# Minibinder variants against a bacterial transglycosylase SLT domain-containing protein

Target sequence: MTLLLLVSNIAFAAPNYQEISLANRYELRQSLTSEALPISSFDSATKAVEWISYQSRNLRNKIPNESLRREWLRMVHYESTRFNLDPDLVLALIEVESGFNRFAISGVGASGLMQVMPFWKDLIGDTRDSLFDVRTNLRYGCIILKHYLEIEGQNIARGLARYNGSLGQDAYPKMVLAVWHAKYRYTGNAF

Starting binder sequence: MARRPLTPIERKMVAWFARILRERMGVEPTPEQLDRLLDDMDAAGVGQPSPENVMRFWRRMQARR

A model of the two together, with the target as the first chain:
Amino acid sequence: MTLLLLVSNIAFAAPNYQEISLANRYELRQSLTSEALPISSFDSATKAVEWISYQSRNLRNKIPNESLRREWLRMVHYESTRFNLDPDLVLALIEVESGFNRFAISGVGASGLMQVMPFWKDLIGDTRDSLFDVRTNLRYGCIILKHYLEIEGQNIARGLARYNGSLGQDAYPKMVLAVWHAKYRYTGNAF
Amino acid sequence: MARRPLTPIERKMVAWFARILRERMGVEPTPEQLDRLLDDMDAAGVGQPSPENVMRFWRRMQARR
């Protein structure tokens, strides 16, 4: 792993063999080193254990492998909180968008856990990024959701409608909010 | 009246709009046209900034004369 991050002439295993810009190599390096993510996005190790345990129960059927499930939960928490998003809301969004299927593809090309449209790679990222990489998909989806929430002054329902492309309609926001409140909302004292 | 400052993503969107219009439609938009396009797409609320939506809202804007 670390050897792929050295400033060497070794080509990265990118999806299409092309040379990766220095900025994209830095971003890829950050992604790889964050595979060993600390619990730094949590207030404490105790809070991390409590939240991960709570959400792991919700995801047992969706992600049966416990080690993978805990890894994905850490990624969701980290990417959500670094963009000032509620990780519980992001989990609810992922369920509605893909059912936690990392390889989901819609009829119009929305890809991965948060159903990110490929043109976002051209717009804010790198066309060489894989939207089926869990952490990369979460990063794109969280940046996009943050953007739409900012535009809507943190109105969650309207931000969700923008995320889905249905502002002025309430079916999608209601579905995500219902899943959020019924399943993923963690209060820390609900046990 | 004066618009609110653009977010960093909105600044990228305006550059993206110009790129799409040049590449797909052979049009060189003015800064004022790009600002209006962003406003129109924002007001519609249902469009994501896909190339198809950029072209569709551009055509709508041109038709309004």
């Amino acid at each position: 792993m670390t050897l792929l991050l050295l400033v060497s002439n070794i080509a990265f295993a990118a999806p299409n063999y092309q040379e990766i810009s220095l900025a994209n190599r830095y971003e890829l390096r950050q992604s790889l080193t964050s595979e060993a993510l600390p619990i730094s996005s949590f207030d404490s190790a105790t809070k991390a254990v409590e939240w991960i345990s709570y959400q792991s129960r919700n995801l047992r059927n969706k992600i049966p492998n416990e080690s993978l499930r805990r890894e994905w939960l850490r990624m969701v928490h980290y990417e959500s909180t670094r963009f000032n998003l509620d990780p519980d809301l992001v989990l609810a969004l992922i369920e509605v968008e893909s059912g936690f299927n990392r390889f989901a593809i819609s009829g119009v090309g929305a890809s991965g856990l948060m159903q990110v449209m490929p043109f976002w790679k051209d717009l804010i990222g790198d066309t060489r990024d894989s939207l089926f990489d869990v952490r990369t998909n979460l990063r794109y989806g969280c940046i996009i959701l943050k953007h739409y929430l900012e535009i809507e002054g943190q109105n969650i329902a309207r931000g969700l409608a923008r995320y889905n492309g249905s502002l002025g309609q309430d079916a999608y926001p209601k579905m995500v909010l219902a899943v959020w409140h019924a399943k993923y909302r963690y209060t820390g004292n609900a046990f | 009246m004066a618009r609110r400052p653009l977010t960093p993503i909105e600044r990228k969107m305006v550059a993206w709009f110009a790129r799409i219009l040049r590449e797909r439609m052979g049009v060189e938009p003015t800064p004022e046209q790009l600002d209006r396009l962003l406003d129109d797409m924002d007001a519609a609320g249902v469009g994501q900034p896909s190339p198809e939506n950029v072209m569709r809202f551009w055509r709508r804007m041109q038709a309004r004369r």

All structures and binding outcomes described here were predicted by computation, and none was measured experimentally.

## Helix 1 and the target's helical face

With Ile20Gln built into the binder's first helix, the target was predicted to find it a tighter partner. Ile20 had made no steady contact, and Gln20 only grazed target Asp122. However, binder Trp16 gained a hydrogen bond to Asp122, while binder Pro49 lost its contact with target Leu123. A polar amide may have suited this acidic neighborhood better than a hydrocarbon. The variant became the baseline.

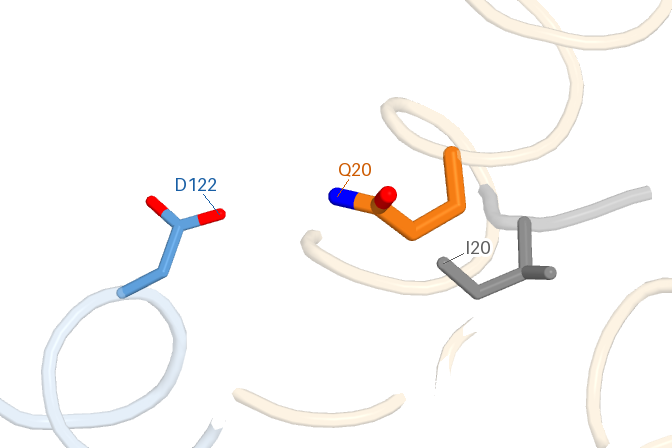
Ile20Gln near target Asp122, with the old side chain in gray, the new one in orange and target residues in blue. In every panel, a dashed line is a polar contact in that particular model; the description keeps to bonds found in a majority of the models.

The predicted effect of Lys12Glu on binding was strongly negative. Lys12, in helix 1, had rested against target Ile124, but the variant could not be placed on the target with confidence. Glutamate's shorter stem may have brought a charge too close to that nonpolar surface.

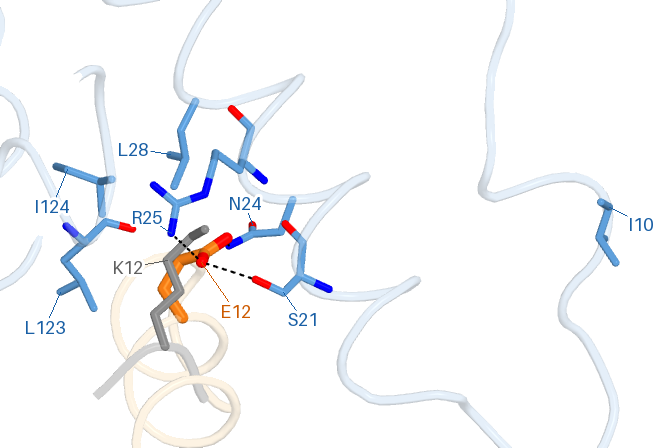
Lys12Glu with target residues including Asn24, Arg25, Leu28 and Ile124.

In the modelled complex, the variant combining Glu10Ala and Arg11Lys bound far less favorably than the baseline. In helix 1, Glu10 had lightly touched target His147 and Ile151, and Arg11 had had no steady partner. No reliable binding arrangement emerged, and such sparse contacts did not explain the loss or identify the replacement responsible.

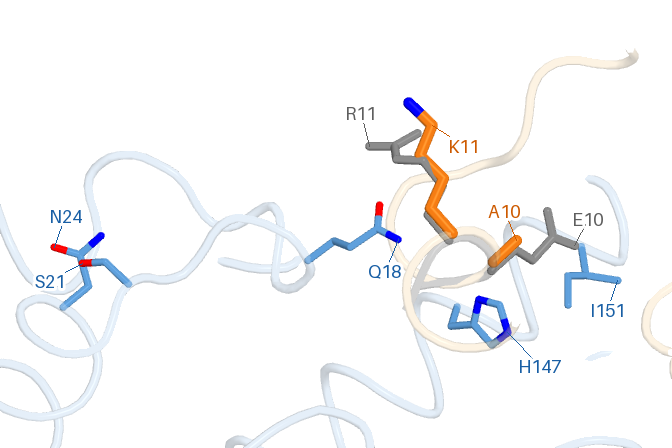
Glu10Ala and Arg11Lys with target Gln18, Ser21, Asn24, His147 and Ile151.

The Lys12Val variant was a keeper, predicted to bind much better, and became the baseline. Where lysine had met target Ile124, valine packed against target Ser21, Asn24, Arg25 and Leu28. Binder Thr7 gained contact with target His147, which binder Met13 left, and binder Ile9 reached target Leu28 and Trp120. A compact, uncharged side chain probably let helix 1 settle against this face without burying a charge.

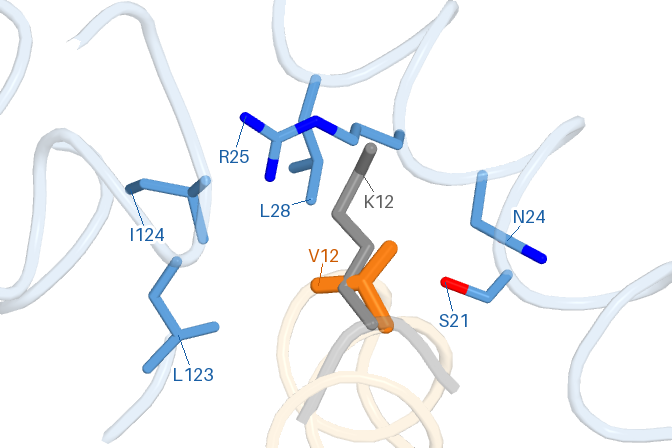
Lys12Val, with the old binder laid onto the new pose, among target Ser21, Asn24, Arg25, Leu28, Leu123 and Ile124.

The model indicated that Glu10Asp with Val14Asn weakened the interface. Glu10 had been packing against target His147 and Ile151, which the shorter aspartate only brushed. Asn14 kept valine's contact with target Tyr17 and added a hydrogen bond to it, but the salt bridge from binder Arg19 to target Asp122 disappeared. The new bond apparently did not offset the losses, though the two replacements could not be judged separately.

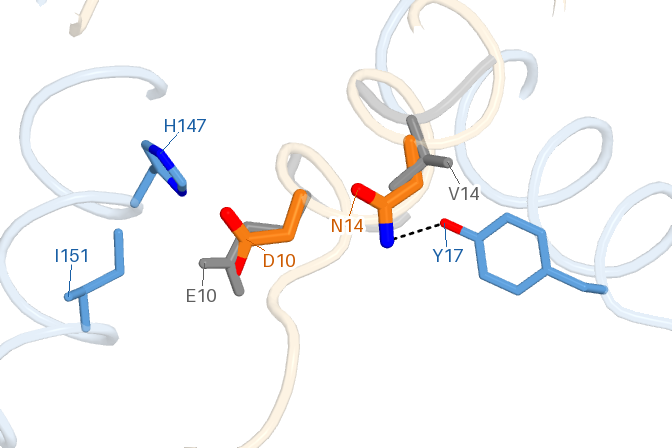
Glu10Asp and Val14Asn with target Tyr17, His147 and Ile151.

## The flanking loops and helices

Given Arg4Val and Pro31Met together, the binder was expected to be a much looser partner. Arg4, in the N-terminal loop, had lain against target Ile151, whereas valine made no steady contact. Met31 in helix 2 still touched target Tyr17, as proline had, but binder Asp35 lost its hydrogen bond to that tyrosine. Either the shorter reach at position 4 or the loss of proline's rigidity could have contributed.

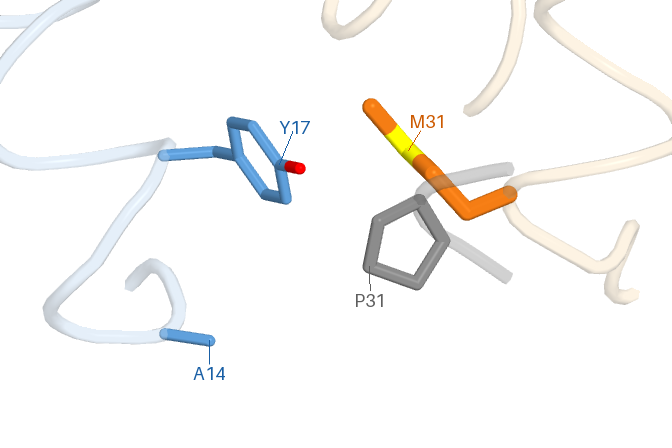
Pro31Met beside target Ala14 and Tyr17.

The computed effect of Met13Tyr with Val46Leu was strongly negative. Met13 in helix 1 had packed against target Leu123, and Val46, in the loop after helix 2, had skimmed target Tyr148. The variant had no dependable pose. Both replacements added bulk, so crowding at either site was plausible.

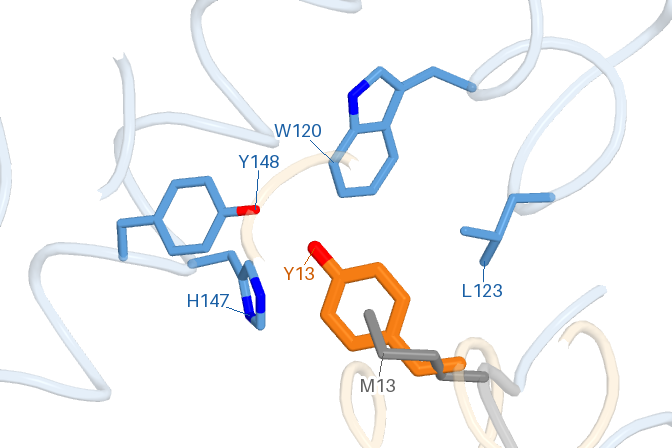
Met13Tyr, laid onto the earlier design's pose, with target Trp120, Leu123, His147 and Tyr148.

In the predicted complex, the Met55Glu variant bound far less favorably than the baseline. Neither residue at this helix 3 position made steady contact with the target. Yet the contacts of helix 1 shifted: binder Val12 left target Ser21 and Leu28 for Leu123, and binder Ala15 and Ala18 replaced Val14 against target Tyr17. The charge may have disturbed the binder's own packing.

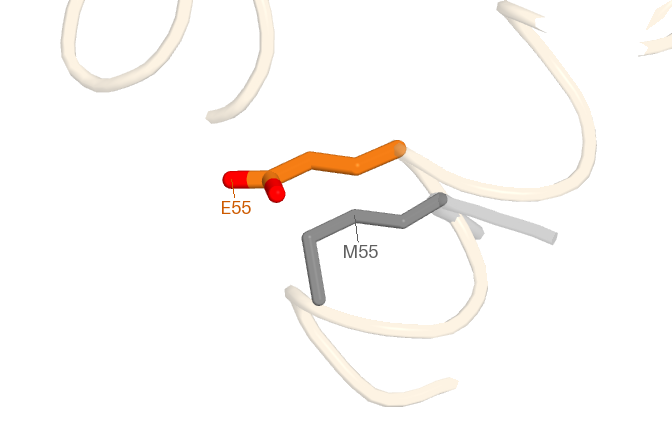
Met55Glu, with no target residue close enough to be drawn.

The variant carrying Arg19Ala and Gln48Leu was dropped, with much worse predicted binding. Arg19 in helix 1, although near the like charge of target Arg25, had formed a salt bridge with target Asp122 that alanine could not make. In the loop, Leu48 packed against target Met117 and Phe119 but lacked glutamine's hydrogen bond to the target Tyr163 backbone. The pose shifted, suggesting that one or both polar links had helped position the binder.

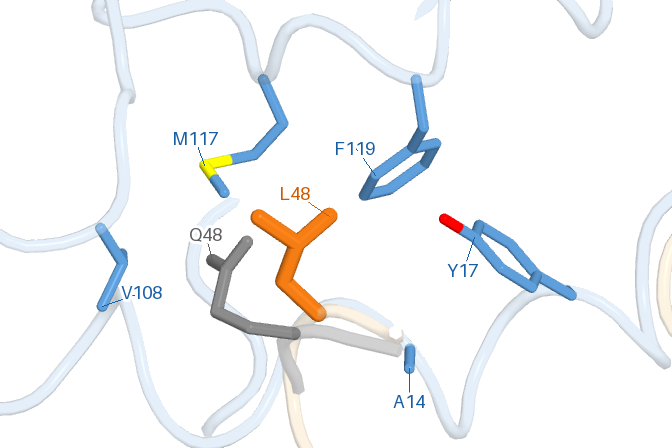
Gln48Leu, with the old binder laid onto the new pose, and target residues including Met117 and Phe119.

According to the model, Gly45Tyr with Gly47Ala greatly weakened the interface. In the same loop, Gly45 had just reached target Arg162 and Leu167, and the Gly47 backbone had hydrogen-bonded to target Tyr148. The variant's placement was uncertain. Glycine allows close approach and unusual backbone angles, which this loop may have needed at one or both positions.

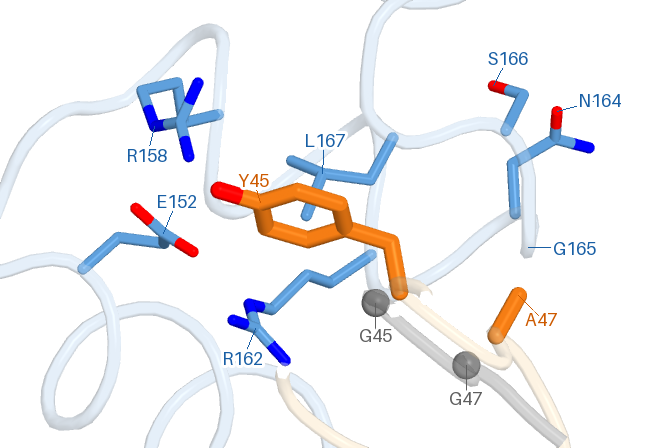
Gly45Tyr and Gly47Ala, laid onto the earlier design's pose, with target residues including Arg162, Gly165 and Leu167.

With Phe57Tyr engineered into helix 3, the target was predicted to find the binder a far looser partner. Phe57 had made no steady target contact, and the variant yielded no trustworthy pose. Interface contacts offered no explanation, although the added hydroxyl might have been poorly tolerated within the binder's fold.

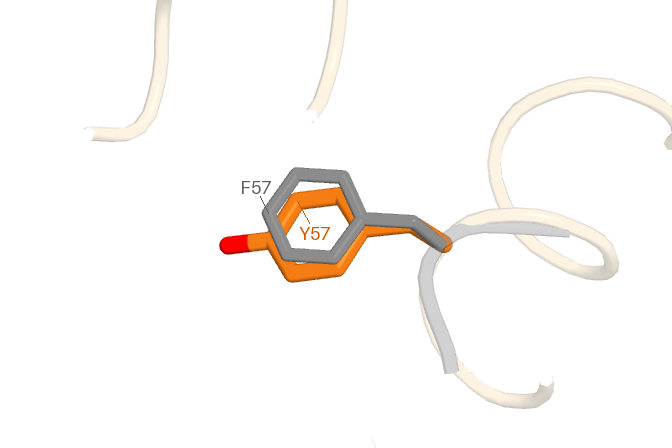
Phe57Tyr, laid onto the earlier design's pose, with no target residue near enough to be drawn.

The modelled effect of Asp42Glu was strongly negative. From helix 2, Asp42 had held target Arg162 through a salt bridge and a backbone hydrogen bond. Glu42 only grazed target Ile151, Arg162 and Leu167, and the bridge between binder Arg19 and target Asp122 was lost too. Since the charge was unchanged, the extra methylene probably spoiled the geometry.

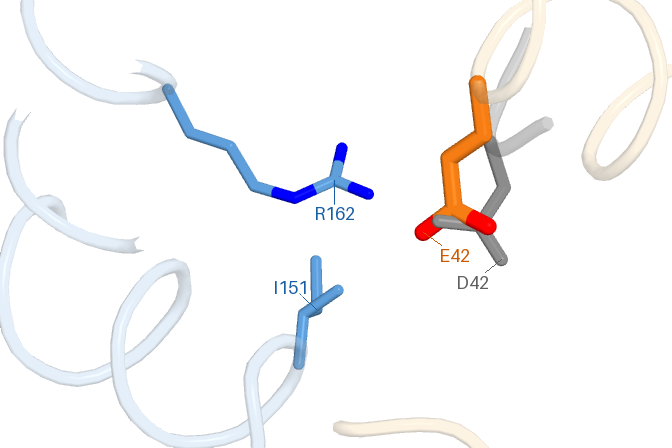
Asp42Glu with target Ile151 and Arg162.

In the computed complex, the Arg4Trp variant bound less favorably than the baseline. Like valine earlier, tryptophan lost the contact with target Ile151, although binder Ala15 gained one with target Tyr17. Arginine's long, flexible chain seemed to reach a surface that neither hydrophobic replacement could use.

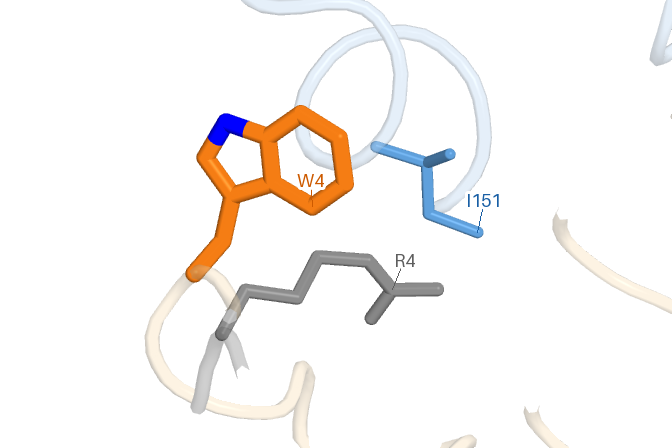
Arg4Trp near target Ile151.

## Around target Tyr17 and His147

The variant pairing Arg11Lys with Ala15Pro was a keeper, with better predicted binding, and became the baseline. In helix 1, Lys11 retained the contact that Arg11 had by then made with target Asn24 and added target Ile20. Pro15 packed against target Tyr17 and Ser21, which alanine had only brushed, while binder Val12 lost Ser21 and binder Pro31 lost Tyr17. Proline often strains a helix, but its ring may have fitted this surface well. Neither replacement could be credited alone.

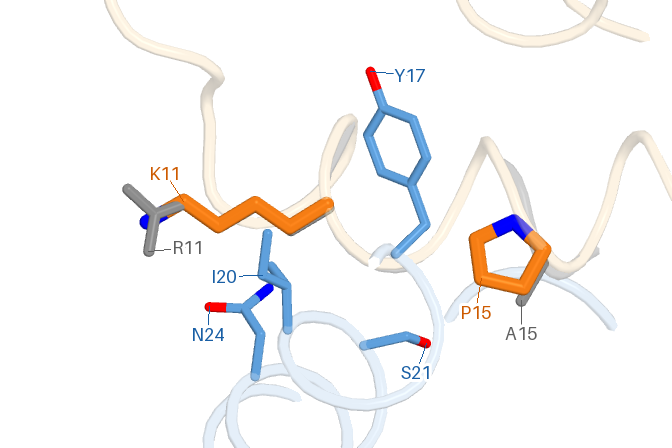
Arg11Lys and Ala15Pro with target Tyr17, Ile20, Ser21 and Asn24.

The model indicated that Thr30Val left the interface about as strong as before. Neither side chain, in the loop before helix 2, steadily touched the target. Binder Val12 regained target Ser21 while binder Pro15 lost target Tyr17, apparently an even exchange. The baseline kept Thr30.

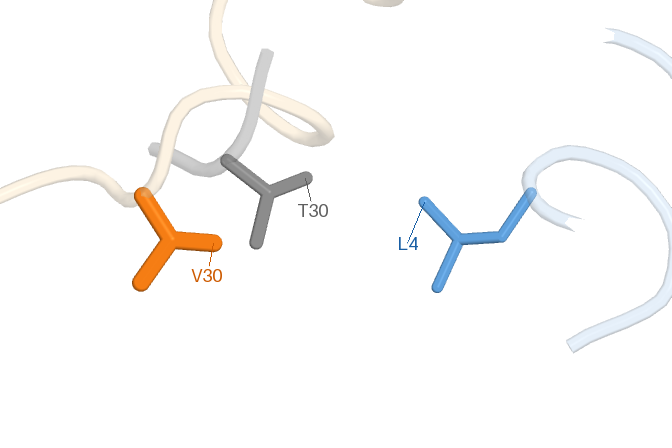
Thr30Val with target Leu4.

With Thr7Asn in its N-terminal loop, the binder was predicted to be a much looser partner. Asparagine preserved threonine's packing and hydrogen bond with target His147 and added a bond to target Glu150, so the contacts did not explain the result. Threonine may have been better at capping and orienting the start of helix 1.

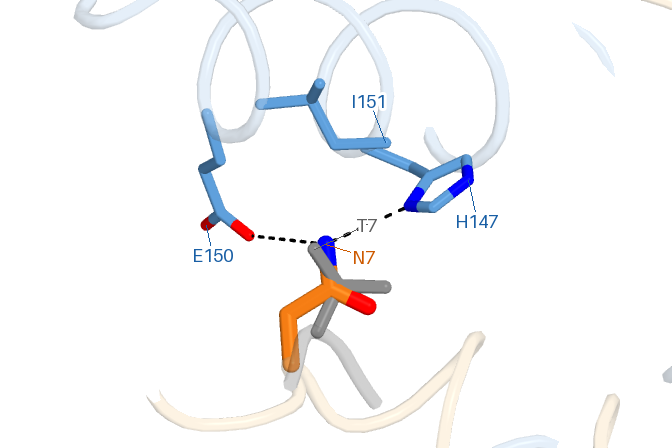
Thr7Asn with target His147, Glu150 and Ile151.

The predicted effect of Lys11Phe was roughly neutral. Lysine had packed against target Ile20 and Asn24. Phenylalanine packed against target Tyr17 and Ile20, with backbone hydrogen bonds to target Tyr17 and Ser21. Binder Pro15 lost target Ser21, and binder Asp35 lost its bond to Tyr17, so gains and losses probably cancelled. The baseline kept Lys11.

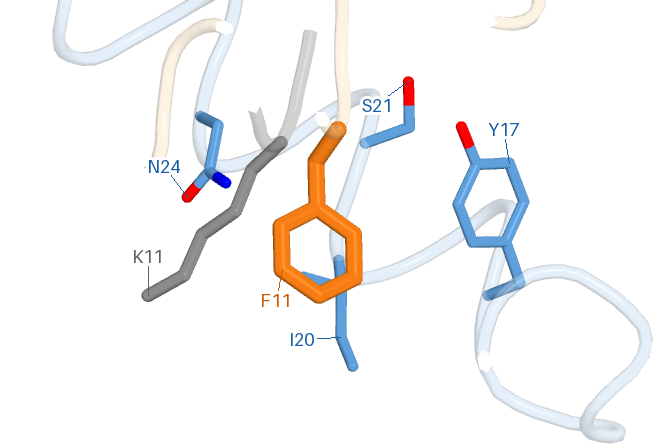
Lys11Phe with target Tyr17, Ile20, Ser21 and Asn24.

## The interface as a whole

The best design carried Ile20Gln, Lys12Val, Arg11Lys and Ala15Pro. Its interface was modelled with confidence, and it was predicted to bind far better than the starting binder.

Final binder sequence: MARRPLTPIEKVMVPWFARQLRERMGVEPTPEQLDRLLDDMDAAGVGQPSPENVMRFWRRMQARR

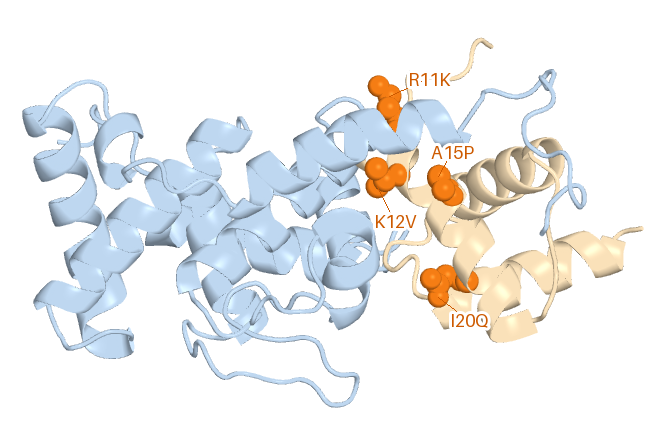
The final complex, with the target in pale blue, the binder in pale orange and side chains that differ from the start as orange spheres.

The predictions favored close, largely nonpolar packing along binder helix 1. Position 12 did best with a small, uncharged valine against target Asn24, Arg25 and Leu28, while binder Ile9, Met13 and Trp16 covered the hydrophobic patch of target Phe119, Trp120, Leu123 and Ile124. Lys11 and Pro15 were favored as a pair against target Tyr17, Ile20, Ser21 and Asn24, and position 11 also tolerated phenylalanine. Polar glutamine was preferred to isoleucine at position 20.

Around that packing, the favored design kept binder Asp42 on target Arg162, Arg19 and Trp16 on target Asp122, Thr7 and Glu10 on target His147, and Arg4 on target Ile151. Its loop hydrogen-bonded to target Tyr148 through Gly47 and to the target Tyr163 backbone through Gln48, with residues 48 to 51 lying against target Phe119.

The models disfavored a charge at binder position 12, a longer acid at 42, asparagine at 7, tryptophan at 4, and more polar residues at 55 and 57, even though those two made no steady target contact. Paired replacements also argued, less specifically, against filling in the loop glycines or removing the polar links at 19 and 48. An extra hydrogen bond did not by itself ensure better predicted binding.